Researcher: What stands out on this target, a TlpA family protein disulfide reductase from Flavobacterium, is a methionine on a strand, a greasy side chain that a binder can cover. What are the two chains?

Modeller: Here they are, each numbered from its first residue.
Target: IEASKVGKSMMNFMLPNENGVIISTNQFRGSILLLDFWASWCEPCRKQIPEITKVFEKYKNKNFKILSISLDKDKNKWLSASAKEKIQWDNVLEVEEFSSCILKGYEVNTIPATFLIDLDGIIIAENPTIQELDNYLIENVK
Starting binder: MELLRKFLEKAKDIDDEEFMEGLNKVIKEWKTSDEFKELRRELRREKRERGEGVAKKRLFRMLDELLPDLSELYRNTVRQVVYYNMLAD

Predicted complex (target, then binder):
């Protein structure tokens, strides 16, 4: 229906993390980046997190980073779910959900939604399977 | 609020790194002020009495009046960090 964002540059953005500190996507330049749009109320998103965690653990000492963007409005629900799922990577809050300029820019209309971004900031896969993600990382991390 | 306003008036002319660093500093300082605490208390009361959506819209209108010509992305960032500190819990 809609054209894929694959091949296009990532949209840079800035959002607060769990401590209220603003994190910028520009801080991940130099690493392969997985963007993960999720929410505490999204059961399919939460089911993916253990599998994403396995990949994170495998490549955490390499030039691979993950940034999760939560569509929660309630900080306590967001942080409780983050702790329960044991999210160990950068996690930020977007309280405007699907009406956000960020979600509109990525054309995210449903979650879970993930984007794999190469070292040059180019989106190279939308919603890769865990196997596709691992296959790419094996060949491309340093 | 005056500290936030002064920073935001300059924000249209600075880059993302300066914006991020400056906003983090301004919010940290503003959070300690009586003005911030009083506004937060008022908005949280409105959240309890009239709902989260009403309180959020009020907050965002107040912020938008301070931010006449910022990019949509910068405007969003300001909204998110202030909401985080006033209403998200």
């Amino acid at each position: 229906i809609e054209a894929s964002k694959v091949g296009k540059s990532m949209m840079n953005f800035m959002l607060p993390n769990e401590n209220g500190v603003i994190i910028s996507t520009n801080q991940f330049r130099g690493s392969i980046l997985l963007l993960d749009f999720w929410a505490s109320w999204c059961e399919p998103c939460r089911k993916q997190i253990p599998e994403i965690t396995k990949v994170f653990e495998k490549y955490k000492n390499k030039n691979f980073k993950i940034l999760s963007i939560s569509l929660d409005k309630d900080k306590n629900k967001w942080l409780s779910a983050s702790a329960k799922e044991k999210i160990q990577w950068d996690n930020v809050l977007e309280v405007e959900e699907f009406s956000s300029c960020i979600l509109k820019g990525y054309e995210v209309n449903t979650i879970p939604a993930t984007f794999l971004i190469d070292l040059d900031g180019i989106i190279i896969a939308e919603n890769p399977t865990i196997q596709e993600l691992d296959n790419y990382l094996i060949e491309n991390v340093k | 609020m005056e500290l936030l306003r002064k920073f935001l008036e300059k924000a249209k002319d600075i880059d993302d790194e300066e914006f991020m660093e400056g906003l983090n500093k301004v919010i940290k300082e503003w959070k300690t002020s009586d003005e911030f605490k009083e506004l937060r208390r008022e908005l949280r009361r409105e959240k309890r009495e009239r709902g989260e959506g009403v309180a959020k819209k009020r907050l965002f209108r107040m912020l938008d009046e301070l931010l006449p010509d910022l990019s949509e992305l910068y405007r969003n960032t300001v909204r998110q960090v202030v909401y985080y500190n006033m209403l998200a819990d």
The methionine is target Met14. In the starting model, binder Asp16, Phe19, Tyr74 and Thr77 all touch it. Target Ile22 lies under binder helix 2, target Glu94 and Glu96 face helix 5, and target Lys75 meets the binder's tail. Every structure here is modelled and every gain or loss in binding is computed, not measured.

Researcher: Then the starting design is the first incumbent. The first trial pairs F60L with Y84W. Binder Phe60 touches target Glu96; binder Tyr84 touches target Pro16, Asn19, Gly20 and Lys75 and hydrogen-bonds to the backbone of Glu18 and Gly20. Can I order this pair without worrying about losing binding?

Modeller: No, binding is predicted to drop by a large margin, so the incumbent stays. Leu60 has no steady target contact. Trp84 still touches Asn19, Gly20 and Lys75 but loses both hydrogen bonds, perhaps because it has no tyrosine hydroxyl. The pair can't be split.

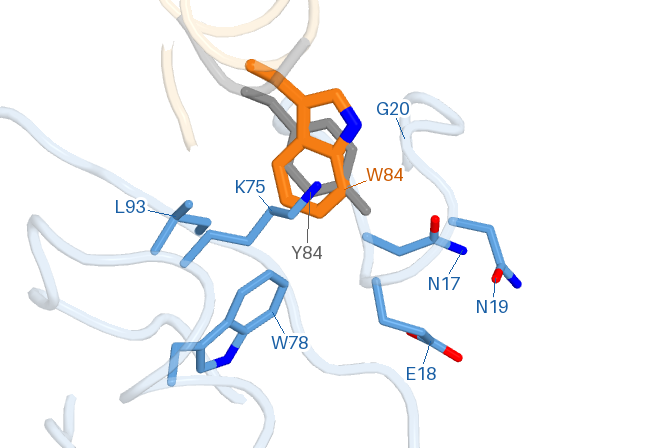
Y84W, with the old side chain in gray, the new one in orange and target residues, including Asn19, Gly20 and Lys75, in blue. Throughout, dashed lines are the polar contacts of just the one model drawn; the text counts only contacts that most of the models share.

Researcher: The next trial is F19L with A88H. Binder Phe19 touches target Met14, and binder Ala88 shares a backbone-to-backbone hydrogen bond with target Lys75. Is the double variant a poorer binder than the incumbent?

Modeller: Yes, a poorer one by prediction, and it is set aside. Leu19 still reaches Met14, and His88 touches Lys75 and hydrogen-bonds to it. One possible cost is the smaller, non-aromatic side chain on Met14, but the edits came together.

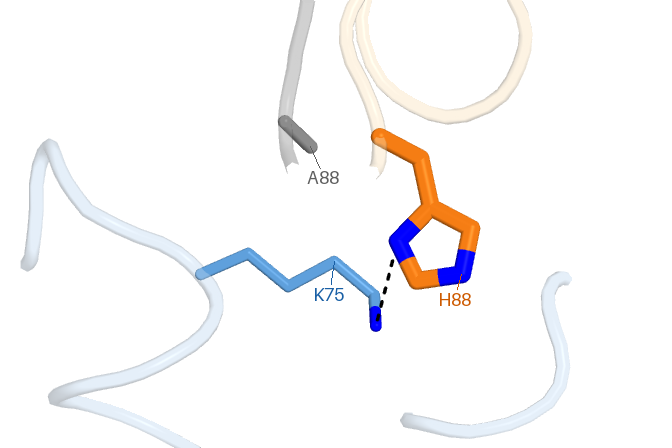
A88H beside target Lys75, with the old binder laid onto the new pose.

Researcher: Now M20R alone. Binder Met20 touches target Ile22 and Ser24. Which better describes the variant: a stronger binder than the incumbent, or a weaker one?

Modeller: A stronger one, as predicted, and it becomes the incumbent. Arg20 touches Met14, Ile22, Ser24 and Gln27, and hydrogen-bonds to the backbone of Ile22. Its longer, polar side chain may simply engage more of the target.

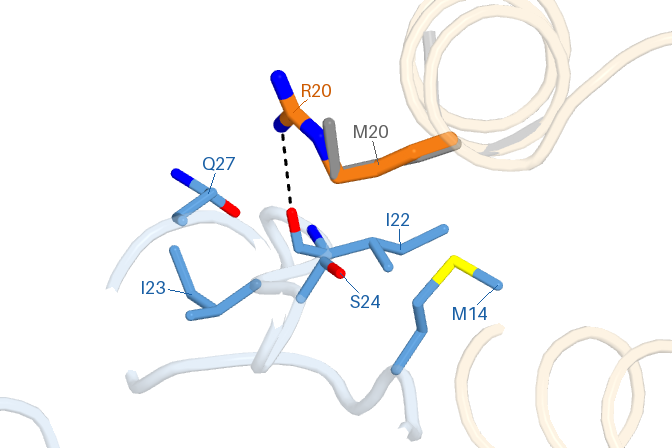
M20R near target Met14, Ile22, Ser24 and Gln27.

Researcher: On that incumbent, L73P comes with Y83D. Binder Leu73 lightly contacts target Met11, Asn12, Phe13, Cys101 and Ile102; binder Tyr83 touches target Val95. Is binding better after this, or not?

Modeller: Not; it is predicted to be much worse, and the incumbent stands. Pro73 only grazes Cys101, and Asp83 only grazes Val95. Proline tends to disrupt helices, and aspartate is a poor match for a valine, so either edit could contribute.

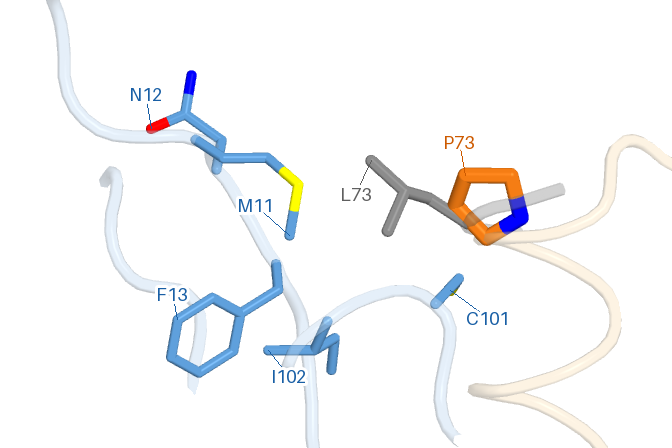
L73P near target Phe13, Cys101 and Ile102.

Researcher: Next, E17D. Binder Glu17 has no steady target contact. Can I order it without worrying about losing binding?

Modeller: Yes, binding is predicted to hold steady, though with no gain the incumbent is kept. Asp17 just brushes target Asn26, while binder Arg20 loses its contact with Met14 and its hydrogen bond to the backbone of Ile22. The charge is unchanged, which may be why little shifts.

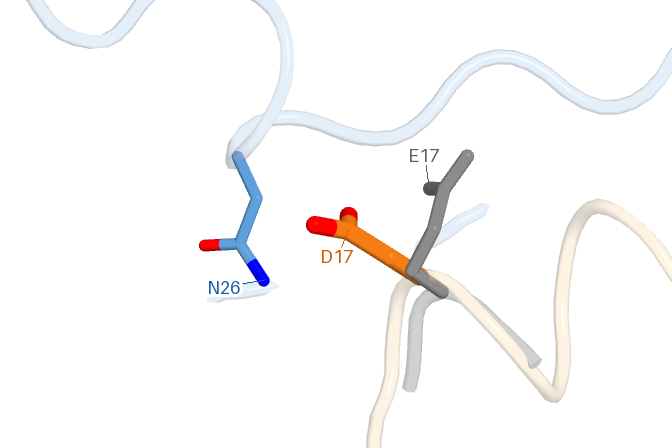
E17D, with target Asn26 nearby.

Researcher: Then N24V with A88Y. Binder Asn24 touches target Ile22 and hydrogen-bonds to its backbone; binder Ala88 has the backbone link to target Lys75. Is this a poorer binder than the incumbent?

Modeller: No, a roughly equivalent one in the predictions, so it isn't carried forward. Val24 keeps the Ile22 contact without the hydrogen bond. Tyr88 touches Lys73, Asp74, Lys75, Trp78, Leu93 and Val95 and hydrogen-bonds to the backbone of Asp72. Those new contacts may offset what is lost, but the pair hides each edit's share.

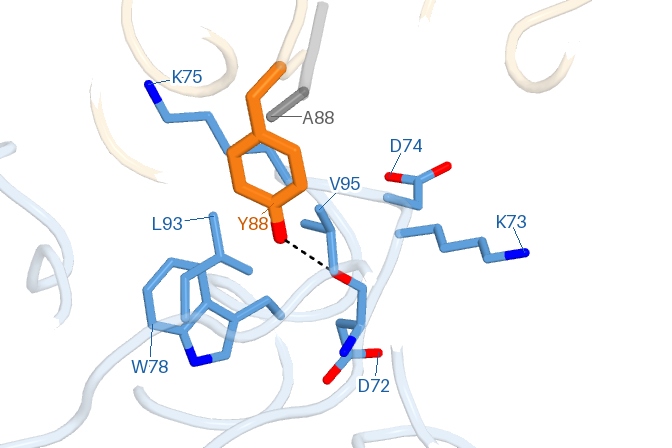
A88Y among target Asp72, Lys75, Trp78 and Val95.

Researcher: Back to position 20 with R20V. Binder Arg20 touches target Met14, Ile22, Ser24 and Gln27 and hydrogen-bonds to the backbone of Ile22. Is the variant a stronger binder than the incumbent, or a weaker one?

Modeller: Neither; the two are predicted to bind about equally, and Arg20 stays. Val20 touches only Met14 and Ile22. Both are nonpolar, so a small greasy side chain may suit them as well as arginine's wider reach does.

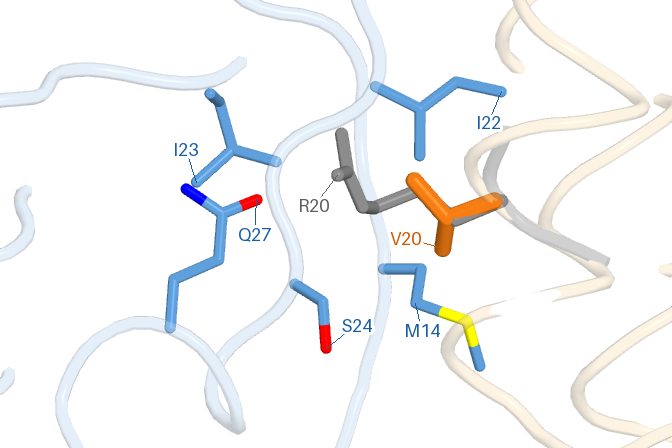
R20V near target Met14, Ile22 and Ser24.

Researcher: L73D, by itself this time. Binder Leu73 lies lightly against target Met11, Asn12, Phe13, Cys101 and Ile102. Is binding better after it, or not?

Modeller: Not; it is predicted to be worse, and the incumbent remains. Asp73 has no steady target contact, and binder Glu72 loses its touch on Cys101. A charged side chain probably suits this largely nonpolar patch poorly.

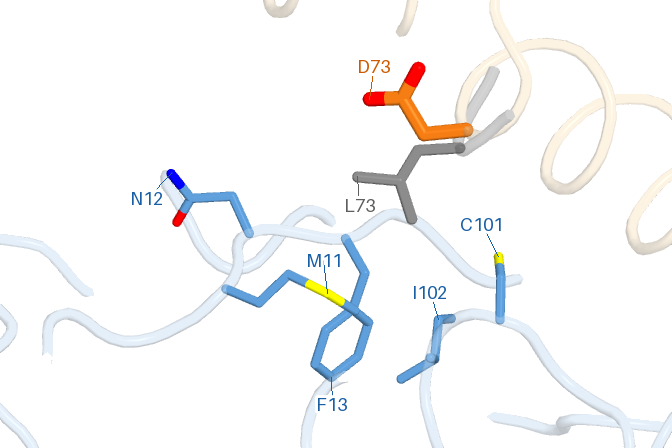
L73D near target Phe13, Cys101 and Ile102.

Researcher: D16P with Q80K. Binder Asp16 touches target Met14. Binder Gln80 touches target Leu15, Pro16 and Glu94, and hydrogen-bonds to Glu94 and to the backbone of Val95. Can I order the pair without worrying?

Modeller: No, binding is predicted to fall a long way, and the incumbent stays. Pro16 only skims Met14 and Asn26. Lys80 forms salt bridges with Glu94 and Glu96 but gives up glutamine's other contacts. The new charge pairs evidently don't rescue the double variant; proline in a helix may be part of the trouble.

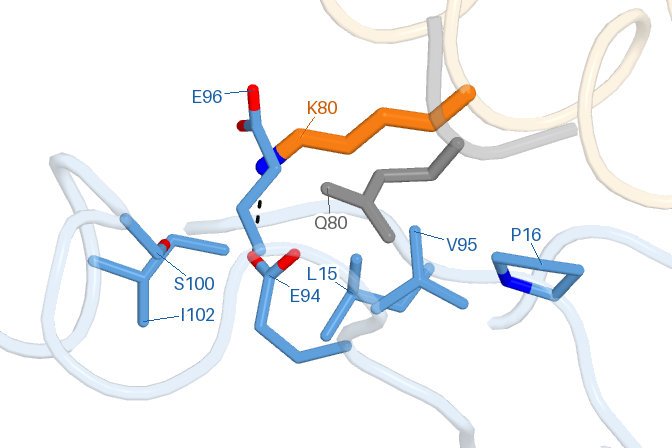
Q80K near target Leu15, Pro16, Glu94 and Glu96.

Researcher: F19R next. Binder Phe19 touches target Met14. Is the variant a poorer binder than the incumbent?

Modeller: Yes, poorer by prediction, so Phe19 is retained. Arg19 makes no steady target contact. Losing an aromatic, nonpolar partner for Met14 is the likely reason.

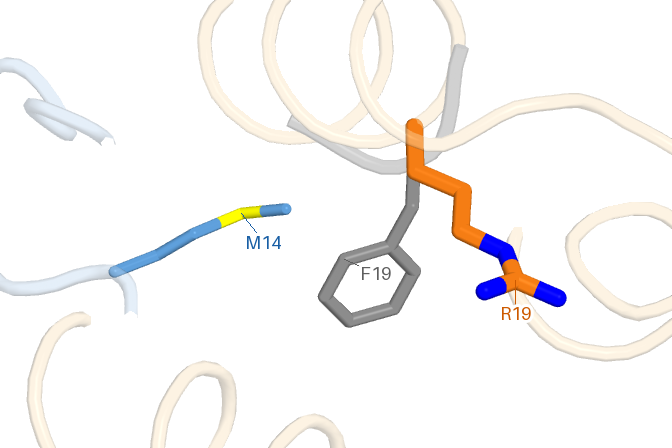
F19R beside target Met14.

Researcher: N76K with D89E. Binder Asn76 touches target Cys101, and binder Asp89 touches target Lys75. Is the result a stronger binder than the incumbent, or a weaker one?

Modeller: A much weaker one, according to the predictions, and it is dropped. Lys76 gains salt bridges with Glu94 and Glu96, a hydrogen bond to Ser100, and contact with Cys101 and Ile102. Glu89 swaps its touch on Lys75 for a hydrogen bond from its own backbone to target Asn76. Binder Lys56 and Phe60 lose contacts with Glu96, but the contacts don't clearly explain so large a fall.

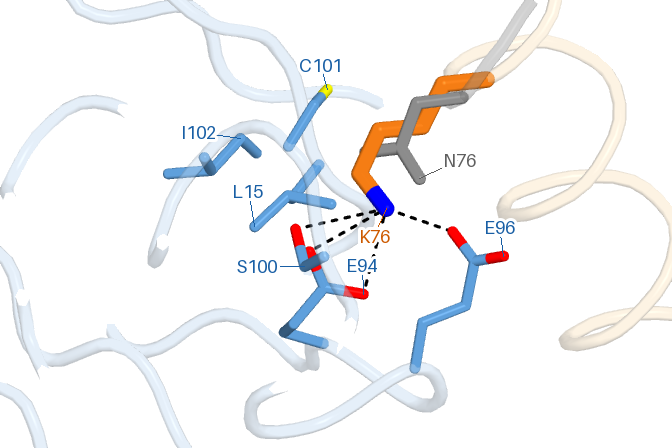
N76K near target Glu94, Glu96, Ser100 and Cys101.

Researcher: N24K. Binder Asn24 touches target Ile22 and hydrogen-bonds to its backbone. Is binding better after the edit, or not?

Modeller: Not; it is predicted to be worse, and Asn24 stays in the incumbent. Lys24 only brushes Ile22 and makes no hydrogen bond there. A long charged side chain is probably a poor partner for isoleucine.

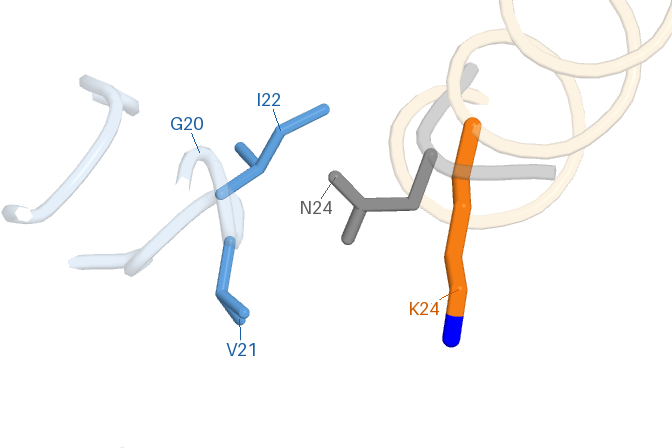
N24K near target Gly20, Val21 and Ile22.

Researcher: N85Y. Binder Asn85 has no steady target contact. Can I order this one without worrying about losing binding?

Modeller: Yes, binding is predicted to improve, and this becomes the incumbent. Tyr85 touches target Gly20 and hydrogen-bonds to the backbone of Asn19 and Gly20. A larger side chain with a polar hydroxyl plausibly turns an idle position into a useful one.

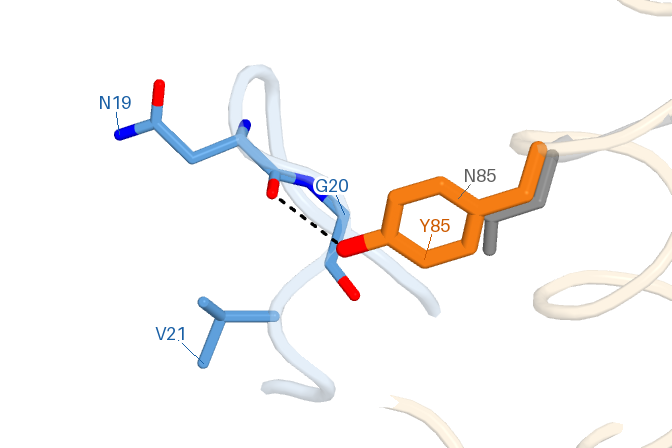
N85Y near target Asn19, Gly20 and Val21.

Researcher: With Tyr85 in place, E17D again. Binder Glu17 still has no steady target contact. Is the variant a poorer binder than the incumbent?

Modeller: No, an equivalent one as modelled, so the incumbent is unchanged. Asp17 has no steady contact either. Binder Arg20 again loses its hydrogen bond to the backbone of Ile22, with no predicted penalty overall.

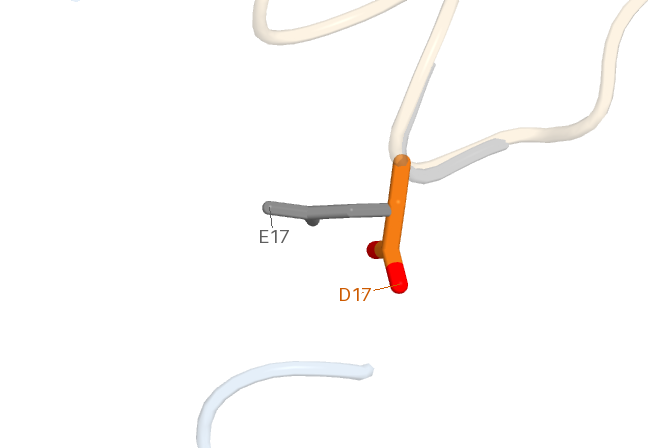
E17D, with no target residue close enough to be drawn.

Researcher: L23M with N76H. Binder Leu23 touches target Ile22. Binder Asn76 now hydrogen-bonds to target Glu94 and touches Cys101. Is this a stronger binder than the incumbent, or a weaker one?

Modeller: A stronger one, by prediction, and it takes over as the incumbent. Met23 keeps the Ile22 contact. His76 hydrogen-bonds to Glu94, Glu96 and Ser100, and touches Glu96, Ser100, Cys101 and Ile102. The larger polar ring may account for the gain, though L23M can't be ruled out.

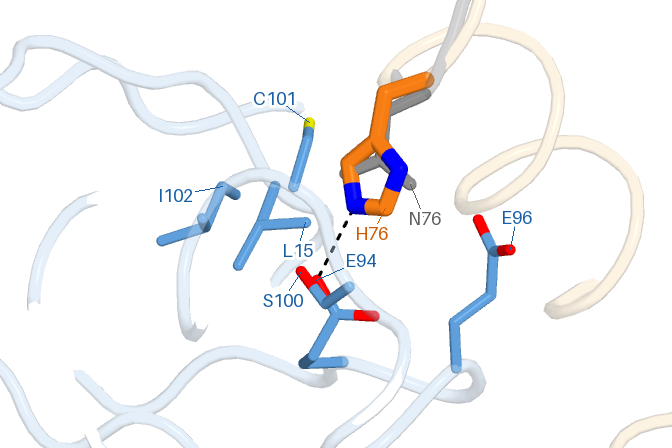
N76H near target Glu94, Glu96, Ser100 and Cys101.

Researcher: K56S. Binder Lys56 lightly contacts target Lys73 and Val95. Is binding better after it, or not?

Modeller: Not better; it is predicted to be about unchanged, and Lys56 stays. Ser56 has no steady target contact. There was little contact to lose, which fits the flat result.

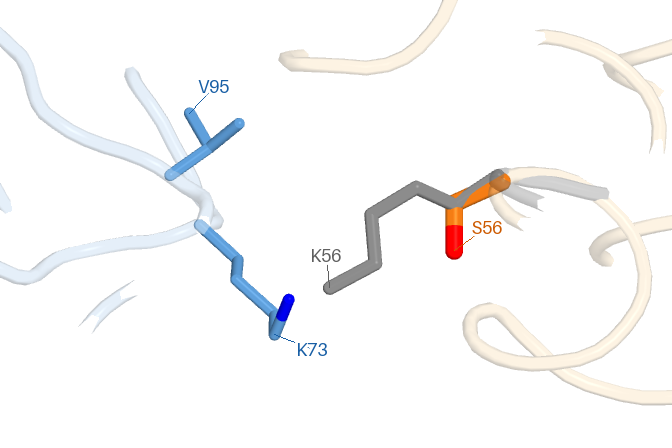
K56S near target Lys73 and Val95.

Researcher: R20D with D89N. Binder Arg20 touches target Met14, Ile22, Ser24 and Gln27 and hydrogen-bonds to the backbone of Ile22; binder Asp89 touches target Lys75 and forms a salt bridge with it. Can I order the pair without worrying?

Modeller: No, binding is predicted to drop, and the incumbent holds. Asp20 keeps only Met14 and Ile22, and Asn89 touches Lys75 without the salt bridge. Losing that charge pair may hurt, as may an acid beside nonpolar residues; the trial can't separate them.

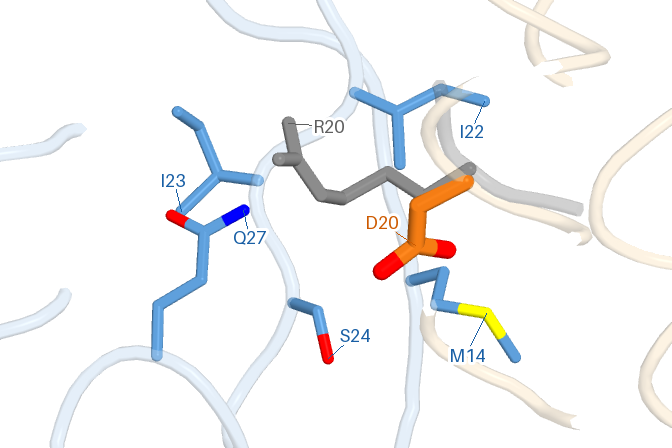
R20D near target Met14, Ile22, Ser24 and Gln27.

Researcher: Which design is best overall, then?

Modeller: The one carrying M20R, L23M, N76H and N85Y, predicted to bind far better than the starting design.
Final binder: MELLRKFLEKAKDIDDEEFREGMNKVIKEWKTSDEFKELRRELRREKRERGEGVAKKRLFRMLDELLPDLSELYRHTVRQVVYYYMLAD

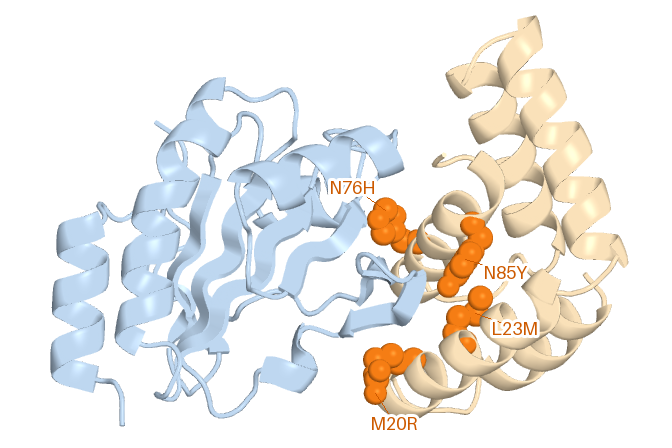
The whole final complex, with the target in pale blue, the binder in pale orange and the side chains that differ from the start as orange spheres.

Researcher: So what does this target want from a binder?

Modeller: On helix 2, the predictions favor an aromatic Phe19 over Met14; arginine there is worse, and leucine fared worse in a pair. Position 20 accepts arginine or valine, both ahead of the original methionine, while aspartate looks risky. Position 24 should keep contact with Ile22: asparagine does, valine held steady in a pair, and lysine is worse.

Researcher: And helix 5?

Modeller: It carries much of the interface. Position 73 favors nonpolar leucine, not aspartate. Position 85 favors tyrosine, which reaches the backbone of Asn19 and Gly20. Position 76 seems to favor histidine, a polar ring near Glu94, Glu96 and Ser100, and Tyr84 and Gln80 look worth keeping, but all three rest on paired edits.

Researcher: What should I avoid?

Modeller: Counting on lysine just because the target shows glutamates: at positions 76 and 80 it gained salt bridges, yet both double variants were predicted to be far worse. Proline within the helices also looks risky, again on paired evidence. At the tail, keeping Asp89 against Lys75 is the cautious choice. Positions 17 and 56 barely matter in the changes tried, so effort is better spent elsewhere.